# Mutating an antibody Fv against Bifidobacterium serine O-acetyltransferase

The starting design was an antibody Fv, a pair of heavy-chain and light-chain variable domains, that could not be placed reliably on its target, serine O-acetyltransferase from Bifidobacterium. All structures were computed, and their implications for binding are predictions that have not been checked by experiment.

Target sequence, possibly a single domain of the enzyme: MQRKMCSEIGFNVFGKGLIIWHGQRIITNGEARVGDYCSISSGVVIGHGNGGAPHIGNNVEMTINSTIIGDVSIADNVRIGANALVVKDIIEPNTTWGGVPAKKISDHGTVENPVVA

Starting design: VH: EVQLQESGPSLVKPSQTLSLTCSVTGDPDTDYPYSWIRKFPGNKLEYMGYIGDDGNTHYHPSLKSRISITRDTSKNQYYLQLNSVTTEDTATYYCARHSPYYWGQGTSVTVSS VL: DIVLTQSPATLSVTPGDSVSLSCRASQSVSFPLHWYQQKSHESPRLLIKYIDILASGIPSRFSGSGSGTDFTLSINSVETEDFGMYFCQQSRSQSYTFGGGTKLEIK

Predicted complex (target, then binder):
Amino acid sequence: MQRKMCSEIGFNVFGKGLIIWHGQRIITNGEARVGDYCSISSGVVIGHGNGGAPHIGNNVEMTINSTIIGDVSIADNVRIGANALVVKDIIEPNTTWGGVPAKKISDHGTVENPVVA
Amino acid sequence: EVQLQESGPSLVKPSQTLSLTCSVTGDPDTDYPYSWIRKFPGNKLEYMGYIGDDGNTHYHPSLKSRISITRDTSKNQYYLQLNSVTTEDTATYYCARHSPYYWGQGTSVTVSS
Amino acid sequence: DIVLTQSPATLSVTPGDSVSLSCRASQSVSFPLHWYQQKSHESPRLLIKYIDILASGIPSRFSGSGSGTDFTLSINSVETEDFGMYFCQQSRSQSYTFGGGTKLEIK
Repeated sequence: MQRKMCSEIGFNVFGKGLIIWHGQRIITNGEARVGDYCSISSGVVIGHGNGGAPHIGNNVEMTINSTIIGDVSIADNVRIGANALVVKDIIEPNTTWGGVPAKKISDHGTVENPVVA
Repeated sequence: EVQLQESGPSLVKPSQTLSLTCSVTGDPDTDYPYSWIRKFPGNKLEYMGYIGDDGNTHYHPSLKSRISITRDTSKNQYYLQLNSVTTEDTATYYCARHSPYYWGQGTSVTVSS
Repeated sequence: DIVLTQSPATLSVTPGDSVSLSCRASQSVSFPLHWYQQKSHESPRLLIKYIDILASGIPSRFSGSGSGTDFTLSINSVETEDFGMYFCQQSRSQSYTFGGGTKLEIK
């Protein structure tokens, strides 16, 4: 299945309750760790960088084509906007980040707009 | 290679304000959070707070009324101010780069009359 | 605050022994649980990040394990340079906390 979608999803990377909106072109590094109740979509990359792989909290939404690379930490309830490139820590929970490189664009995250199954 | 060096007075009188500076050298990136941590006599570590890459701060609740963490990005310096000190604030003070993987050498501060 | 309780407070061993240091959290930490070593007259040094990931430059005799609220740092065949203080630290919440420490000392 993953080869037909051109995806490398390490399910041992994720906690419980993962939602996959669209499964195409998803790549996750096996050293990454992702918390519970997260969501991902097509083109999401969670990749190793110089220094390690990302550690992502609970209830994080990673939207289409967003990229999280390297030894970075992402707080709980963060939303990563479409096409965003995250290469630095996001320490504020319940915020939204976008752009290349990603910057905070809202003090509202997934608590105000929860991910639904 | 990122290096951090704390500086400031080694002796402060009770009721005064403790002011410390963290100077960051090497290949610094001010887009990362920086923290202050202290180690009490008896080897207890206390996380005091951080200043984020956007200037937002978070402080340990027990210190919130007395602490201020600020920065000067043009100098690559971070500052700790602790008001109304008592002898219980005697400790070694460290600055660190988030997640506190890179620590400074520490500076010993004694609060005594 | 998430309280981290380390045990034992002191562990006396002979070089070559294998040991385990415990850290217990007052509530679930999930995976942002880290271990530091501090030798006399030195700054803390990161040993293990995120439960079980060995930090750069740390010898493979160190390892970590655990989940939820119960975490362990293991040292296989303690060497003389390993004596000192060991702290666990959580970064699950913005109010980061450290454990009270375990002193590893020569028997």

Residues were numbered sequentially along each chain, without an antibody numbering scheme. Each round was built on, and compared with, the best design so far.

## 1. Heavy-chain D29T + D54N and light-chain K49I

Heavy-chain D29T + D54N with light-chain K49I gave a poorer predicted binder and were discarded. The mutations neutralized acids in CDR-H1 and CDR-H2 and a framework lysine. Neither design had a dependable pose, so contacts could not explain the decline.

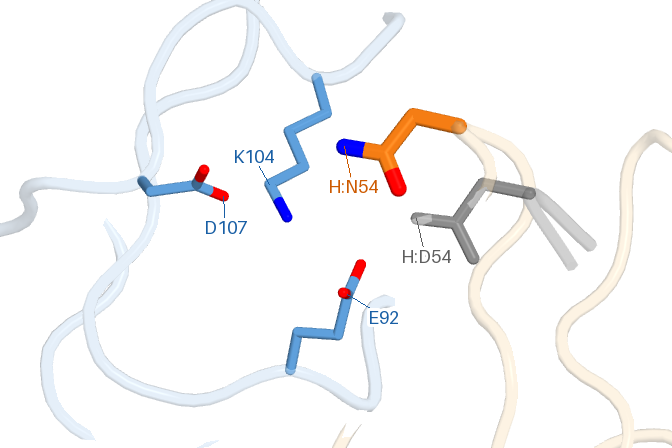
Heavy-chain D54N near target E92, K104 and D107, with the old side chain in gray, the new one in orange and target residues in blue. Dashes in these pictures mark polar contacts in a single prediction; only those that persist from model to model count as bonds in the text.

## 2. Heavy-chain Y32L + Y50L and light-chain R92Y

Predicted binding was weaker with heavy-chain Y32L + Y50L and light-chain R92Y. Aromatic rings in CDR-H1 and CDR-H2 gave way to leucine, and CDR-L3 lost a positive charge. Placement remained uncertain, leaving the cause unknown, and the starting design was retained.

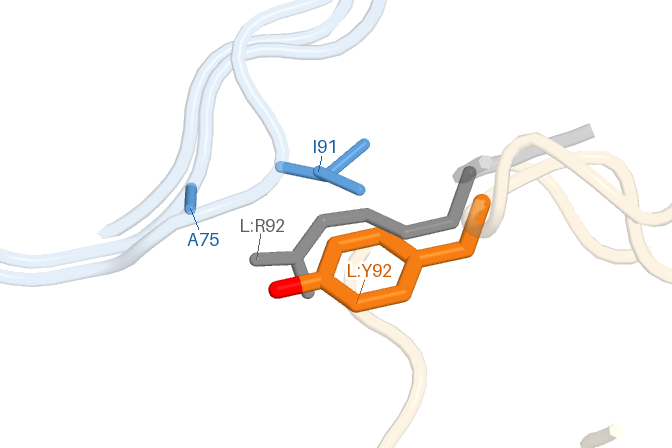
Light-chain R92Y with target A75 and I91, the old binder superimposed on the new pose.

## 3. Heavy-chain Y101F and light-chain R92F

Heavy-chain Y101F with light-chain R92F also made a poorer predicted binder. Removing a hydroxyl from CDR-H3 and a charge from CDR-L3 produced no trustworthy contacts to interpret. Neither mutation was kept.

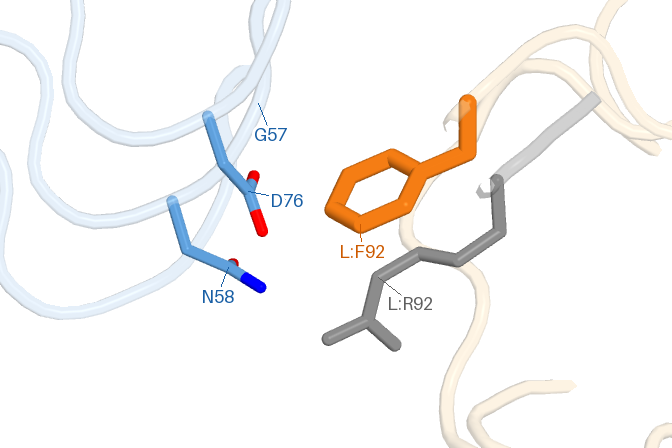
Light-chain R92F beside target G57, N58 and D76.

## 4. Heavy-chain N56L

Heavy-chain N56L weakened predicted binding and was dropped. Leucine cannot form the hydrogen bonds available to the original CDR-H2 amide, but without a settled pose it was unclear whether that mattered.

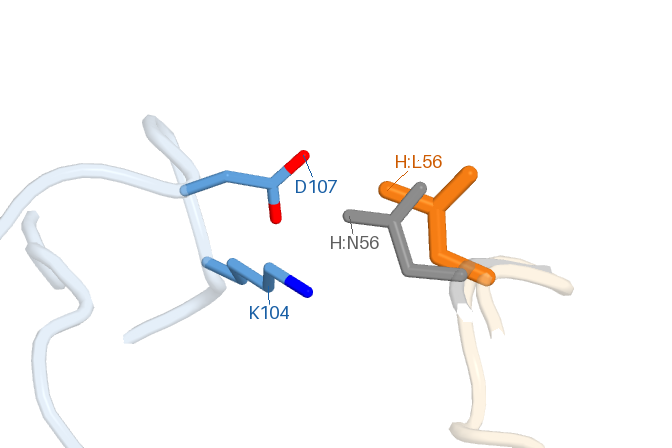
Heavy-chain N56L with target K104 and D107, the old binder overlaid on the new pose.

## 5. Heavy-chain D53S

With heavy-chain D53S, the modelled interface improved greatly, and this became the best design so far. The Fv now had a defined pose, in which the CDR-H2 serine only grazed target E92, W97 and K104. Removing an acid near target E92 may have eased repulsion in this particular sequence, although such faint contacts did not account for so large a gain.

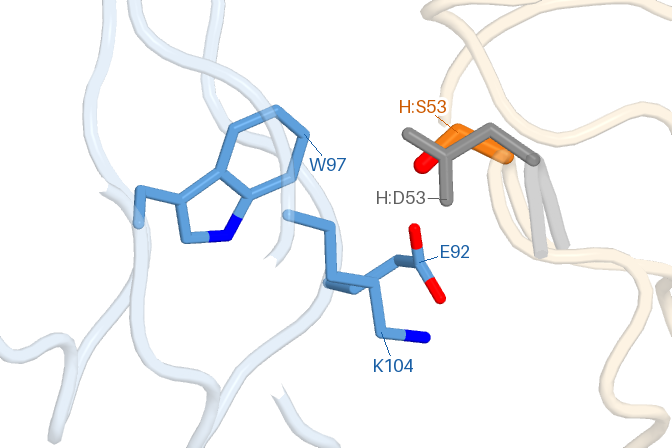
Heavy-chain D53S among target E92, W97 and K104, with the old binder aligned to the new pose.

## 6. Heavy-chain N56S and light-chain S30Q + Q94L

Heavy-chain N56S with light-chain S30Q + Q94L produced a much better predicted binder, and all were carried forward. Heavy-chain N56 had hydrogen-bonded to target D107, whereas serine bonded to target E92 and K104. In CDR-L1, glutamine preserved the hydrogen bond to target N58. In CDR-L3, leucine lay against target P93 as glutamine had, plausibly a better match for that nonpolar ring.

Elsewhere, light-chain F31 gained contact with target R33, while light-chain Y50 and I53 lost their packing against target S73 and H55, respectively. No single mutation could be credited.

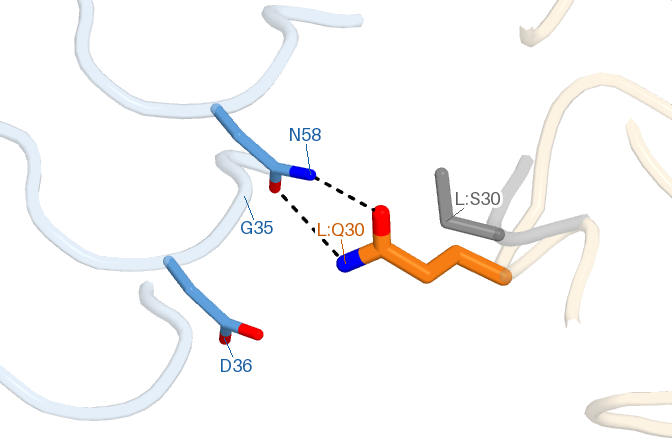
Light-chain S30Q near target G35, D36 and N58, with the old binder superimposed on the new pose.

## 7. Light-chain R92Y

Light-chain R92Y alone made predicted binding far weaker and was rejected. The arginine had formed a salt bridge with target D76, and with tyrosine the Fv no longer had a reliable placement. This suggested that the charge pair anchored CDR-L3, a role that a neutral ring could not fill.

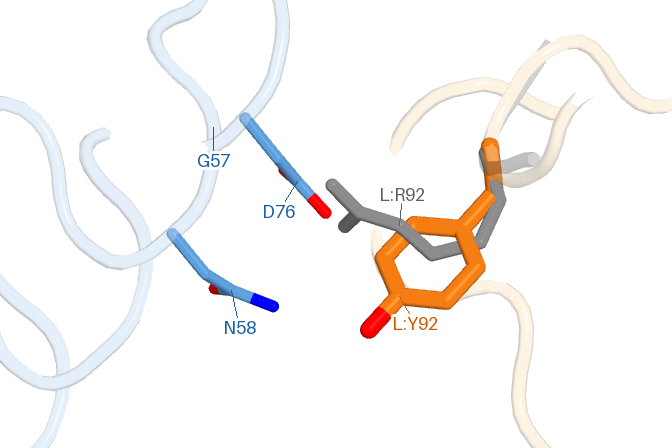
Light-chain R92Y with target G57, N58 and D76, the variant overlaid on the earlier design's pose.

## 8. Heavy-chain S99R and light-chain F31P + I53M

The modelled interface deteriorated sharply with heavy-chain S99R and light-chain F31P + I53M, so none was kept. In CDR-H3, serine had lightly touched target D89 and I91, while arginine formed salt bridges with target D71 and D89 and rested against target S73. The CDR-L2 methionine also made fuller contact with target H55 than isoleucine had.

However, light-chain F31 had covered target R33, V34, G35 and H55, and proline held no lasting contact. Heavy-chain Y50 also lost its packing against target E92, and light-chain Q30 its hydrogen bond to target N58. These losses may have outweighed the new salt bridges, or the bulky arginine may itself have disturbed the fit.

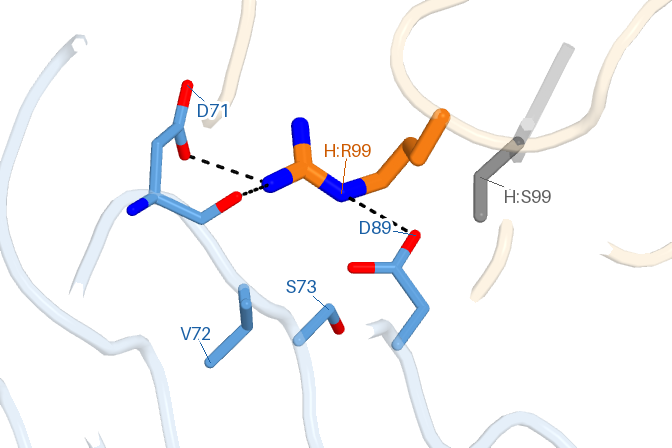
Heavy-chain S99R near target D71, V72, S73 and D89, with the old binder aligned to the new pose.

## 9. Heavy-chain S53D

The reversion heavy-chain S53D left predicted binding essentially unchanged, and serine was retained. Serine had brushed target E92 and W97, and aspartate brushed only W97. The benefit seen in round 5 therefore appeared to depend on context: after the round 6 mutations, the pose tolerated either residue.

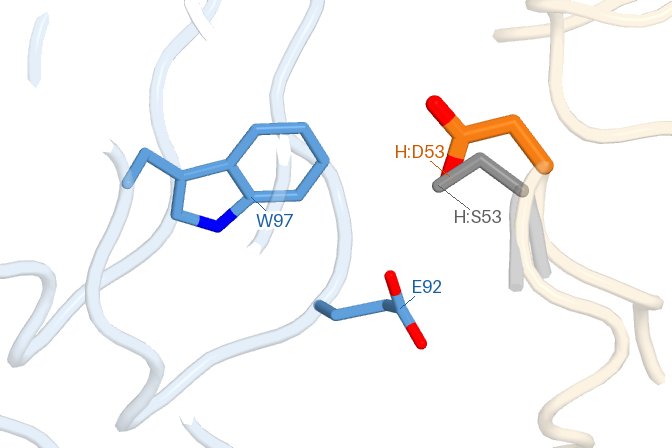
Heavy-chain S53D beside target E92 and W97.

## 10. Heavy-chain D54L and light-chain P32N

Predicted binding was stronger with heavy-chain D54L and light-chain P32N, which together gave the new best design so far. The aspartate had formed a salt bridge with target K104 but also sat close to the like charges of target E92 and D107. Leucine gave up the bridge and kept the packing against K104, and heavy-chain S53 gained a backbone hydrogen bond to target E92.

Relief of repulsion was a plausible explanation. Light-chain position 32, in CDR-L1, had no persistent target contact before or after, but an indirect contribution could not be excluded.

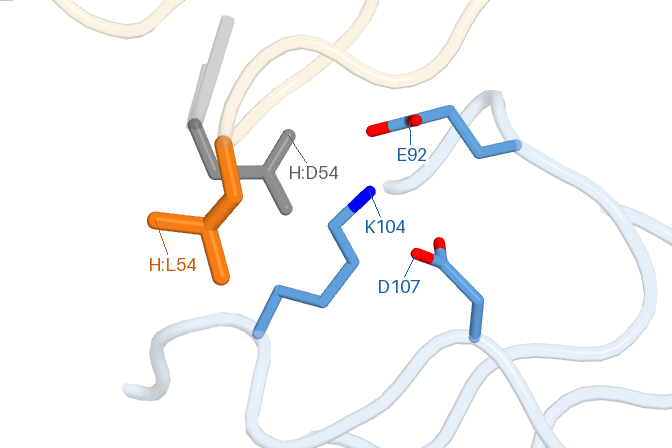
Heavy-chain D54L among target E92, K104 and D107.

## 11. Heavy-chain H98S and light-chain L54R + Y96W

Heavy-chain H98S with light-chain L54R + Y96W made no appreciable difference to predicted binding and were not adopted. The smaller serine in CDR-H3 loosened contact with target I91, while tryptophan in CDR-L3 turned a marginal contact with that residue into packing. Light-chain position 54, in CDR-L2, did not engage the target steadily as either leucine or arginine.

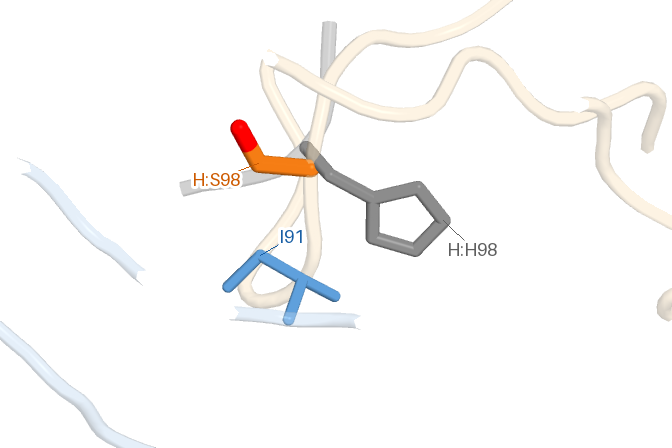
Heavy-chain H98S next to target I91.

## 12. Heavy-chain L54I + S56G and light-chain R92F

Heavy-chain L54I + S56G with light-chain R92F yielded a far poorer predicted binder and were discarded. Isoleucine still lay against target K104 and also reached D107, while glycine lost the serine's by now faint contacts with target E92, K104 and D107. Phenylalanine only skimmed target N58 and D76, abolishing the salt bridge to the latter.

Light-chain Q30 gained a hydrogen bond to target D36. Given round 7, the missing arginine was the likeliest cause of the decline, although it was not isolated here.

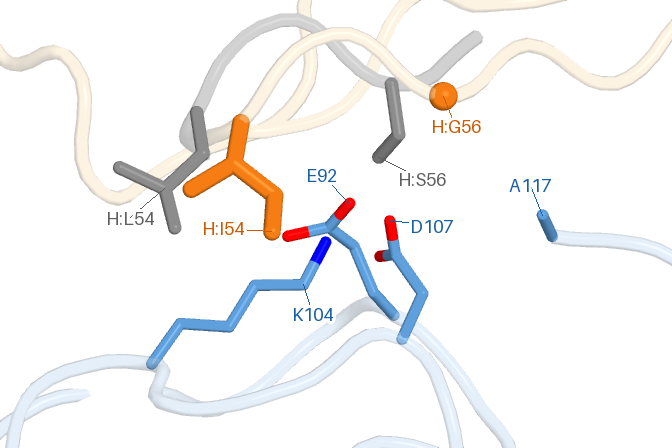
Heavy-chain L54I + S56G with target E92, K104, D107 and A117.

## 13. Heavy-chain H98S

On its own, heavy-chain H98S left the modelled interface about as good as before, and histidine stayed. Its packing against target I91 gave way to glancing serine contacts with target D89 and I91, suggesting that the ring was dispensable.

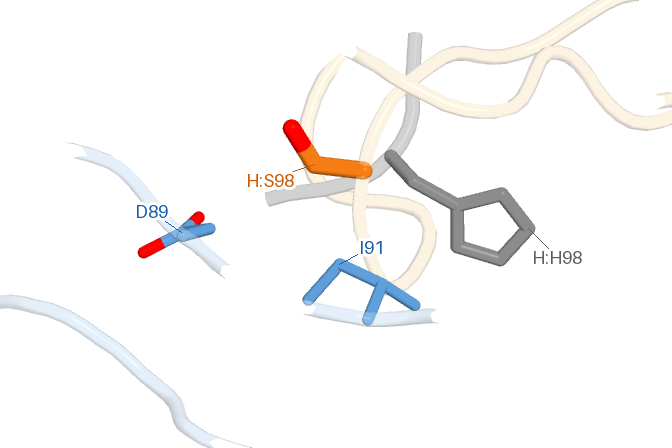
Heavy-chain H98S near target D89 and I91.

## 14. Heavy-chain Y32L + S56A and light-chain Y50Q

The modelled interface deteriorated with heavy-chain Y32L + S56A and light-chain Y50Q, and the set was dropped. Heavy-chain Y32 had rested against target D89, whereas leucine only grazed D89 and I91. Alanine retained just a faint contact with target D107. The CDR-L2 glutamine preserved the tyrosine's contact with target H55 and hydrogen bond to target S73, but not its packing against S73.

Light-chain F31 also lost contact with target V34. Heavy-chain D31, S53 and L54 gained contacts with target W97, K104 and S106, respectively, but these apparently did not compensate. Reduced aromatic surface was one possible cause.

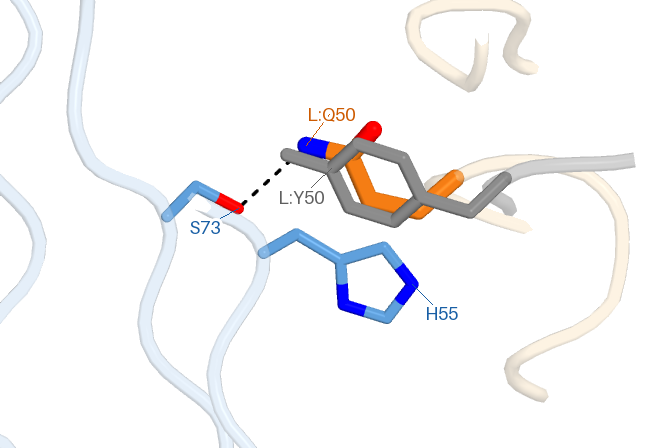
Light-chain Y50Q beside target H55 and S73.

## 15. Heavy-chain S53L + S56P and light-chain L94Y

Heavy-chain S53L + S56P with light-chain L94Y weakened predicted binding and were not kept. The new leucine maintained the backbone hydrogen bond to target E92 and added packing against target W97. Proline had the same light contacts as serine, and tyrosine, like its predecessor, met target P93. The contacts did not explain the decline, though proline might have strained CDR-H2.

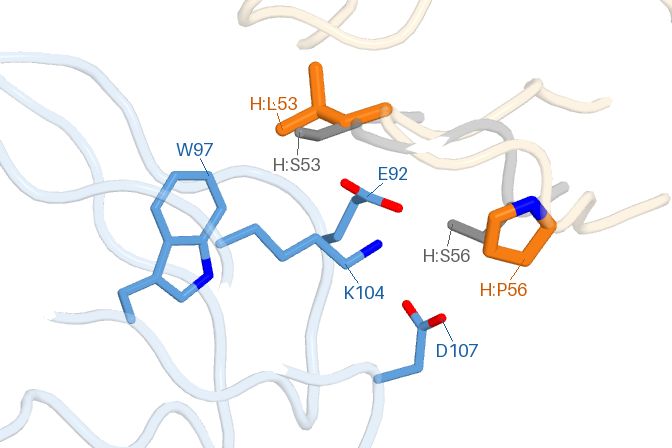
Heavy-chain S53L + S56P with target E92, W97, K104 and D107.

## 16. Light-chain Y96W

Light-chain Y96W alone gave a comparable predicted binder and was not adopted. The larger ring sat against target I91, which tyrosine had scarcely reached. Together with rounds 11 and 13, this suggested that modest changes in coverage of I91 mattered little.

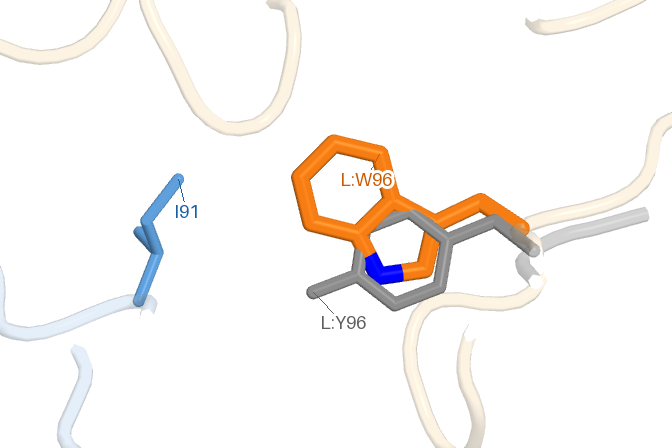
Light-chain Y96W next to target I91.

## The final design and what the target favored

The best design overall came from round 10 and carried heavy-chain D53S + D54L + N56S and light-chain S30Q + P32N + Q94L. It had a confidently modelled interface and was a far better predicted binder than the starting design.

Final design: VH: EVQLQESGPSLVKPSQTLSLTCSVTGDPDTDYPYSWIRKFPGNKLEYMGYIGSLGSTHYHPSLKSRISITRDTSKNQYYLQLNSVTTEDTATYYCARHSPYYWGQGTSVTVSS VL: DIVLTQSPATLSVTPGDSVSLSCRASQSVQFNLHWYQQKSHESPRLLIKYIDILASGIPSRFSGSGSGTDFTLSINSVETEDFGMYFCQQSRSLSYTFGGGTKLEIK

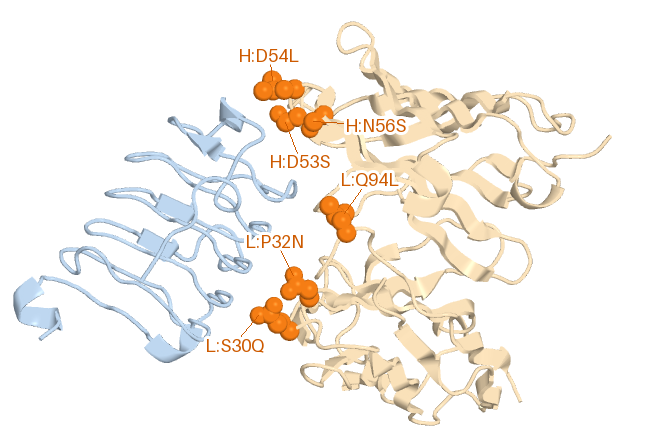
The final complex, with the target in pale blue, the binder in pale orange and side chains that differ from the start as orange spheres.

The predictions favored complementary charges at separate points on a site made mostly of loops. The best-supported requirement was a positive side chain facing target D76, supplied by light-chain R92. Light-chain K49 paired with target D71 and heavy-chain D29 with target K88, although neither was tested alone.

Aromatic side chains provided broad contact: light-chain F31 against target R33, V34 and H55, light-chain Y50 against target H55 and S73, and heavy-chain Y32 and Y50 against target D89 and E92, respectively. Light-chain Q30 offered an amide to target N58, and light-chain L94 a nonpolar surface to target P93. Heavy-chain P33 and H98 lay against target I91, and the small heavy-chain S99 against target D89. Facing the mixed charges of target E92, K104 and D107, the favored CDR-H2 had neutral residues, with serines at positions 53 and 56 and leucine at 54, though position 53 also tolerated aspartate.

The predictions argued most clearly against replacing light-chain R92 with an aromatic residue. They also discouraged removing the contacting aromatic rings or putting glycine, alanine or proline at heavy-chain position 56, on evidence from combined mutations only. Added salt bridges or packing did not by themselves ensure stronger predicted binding, particularly when established contacts were lost.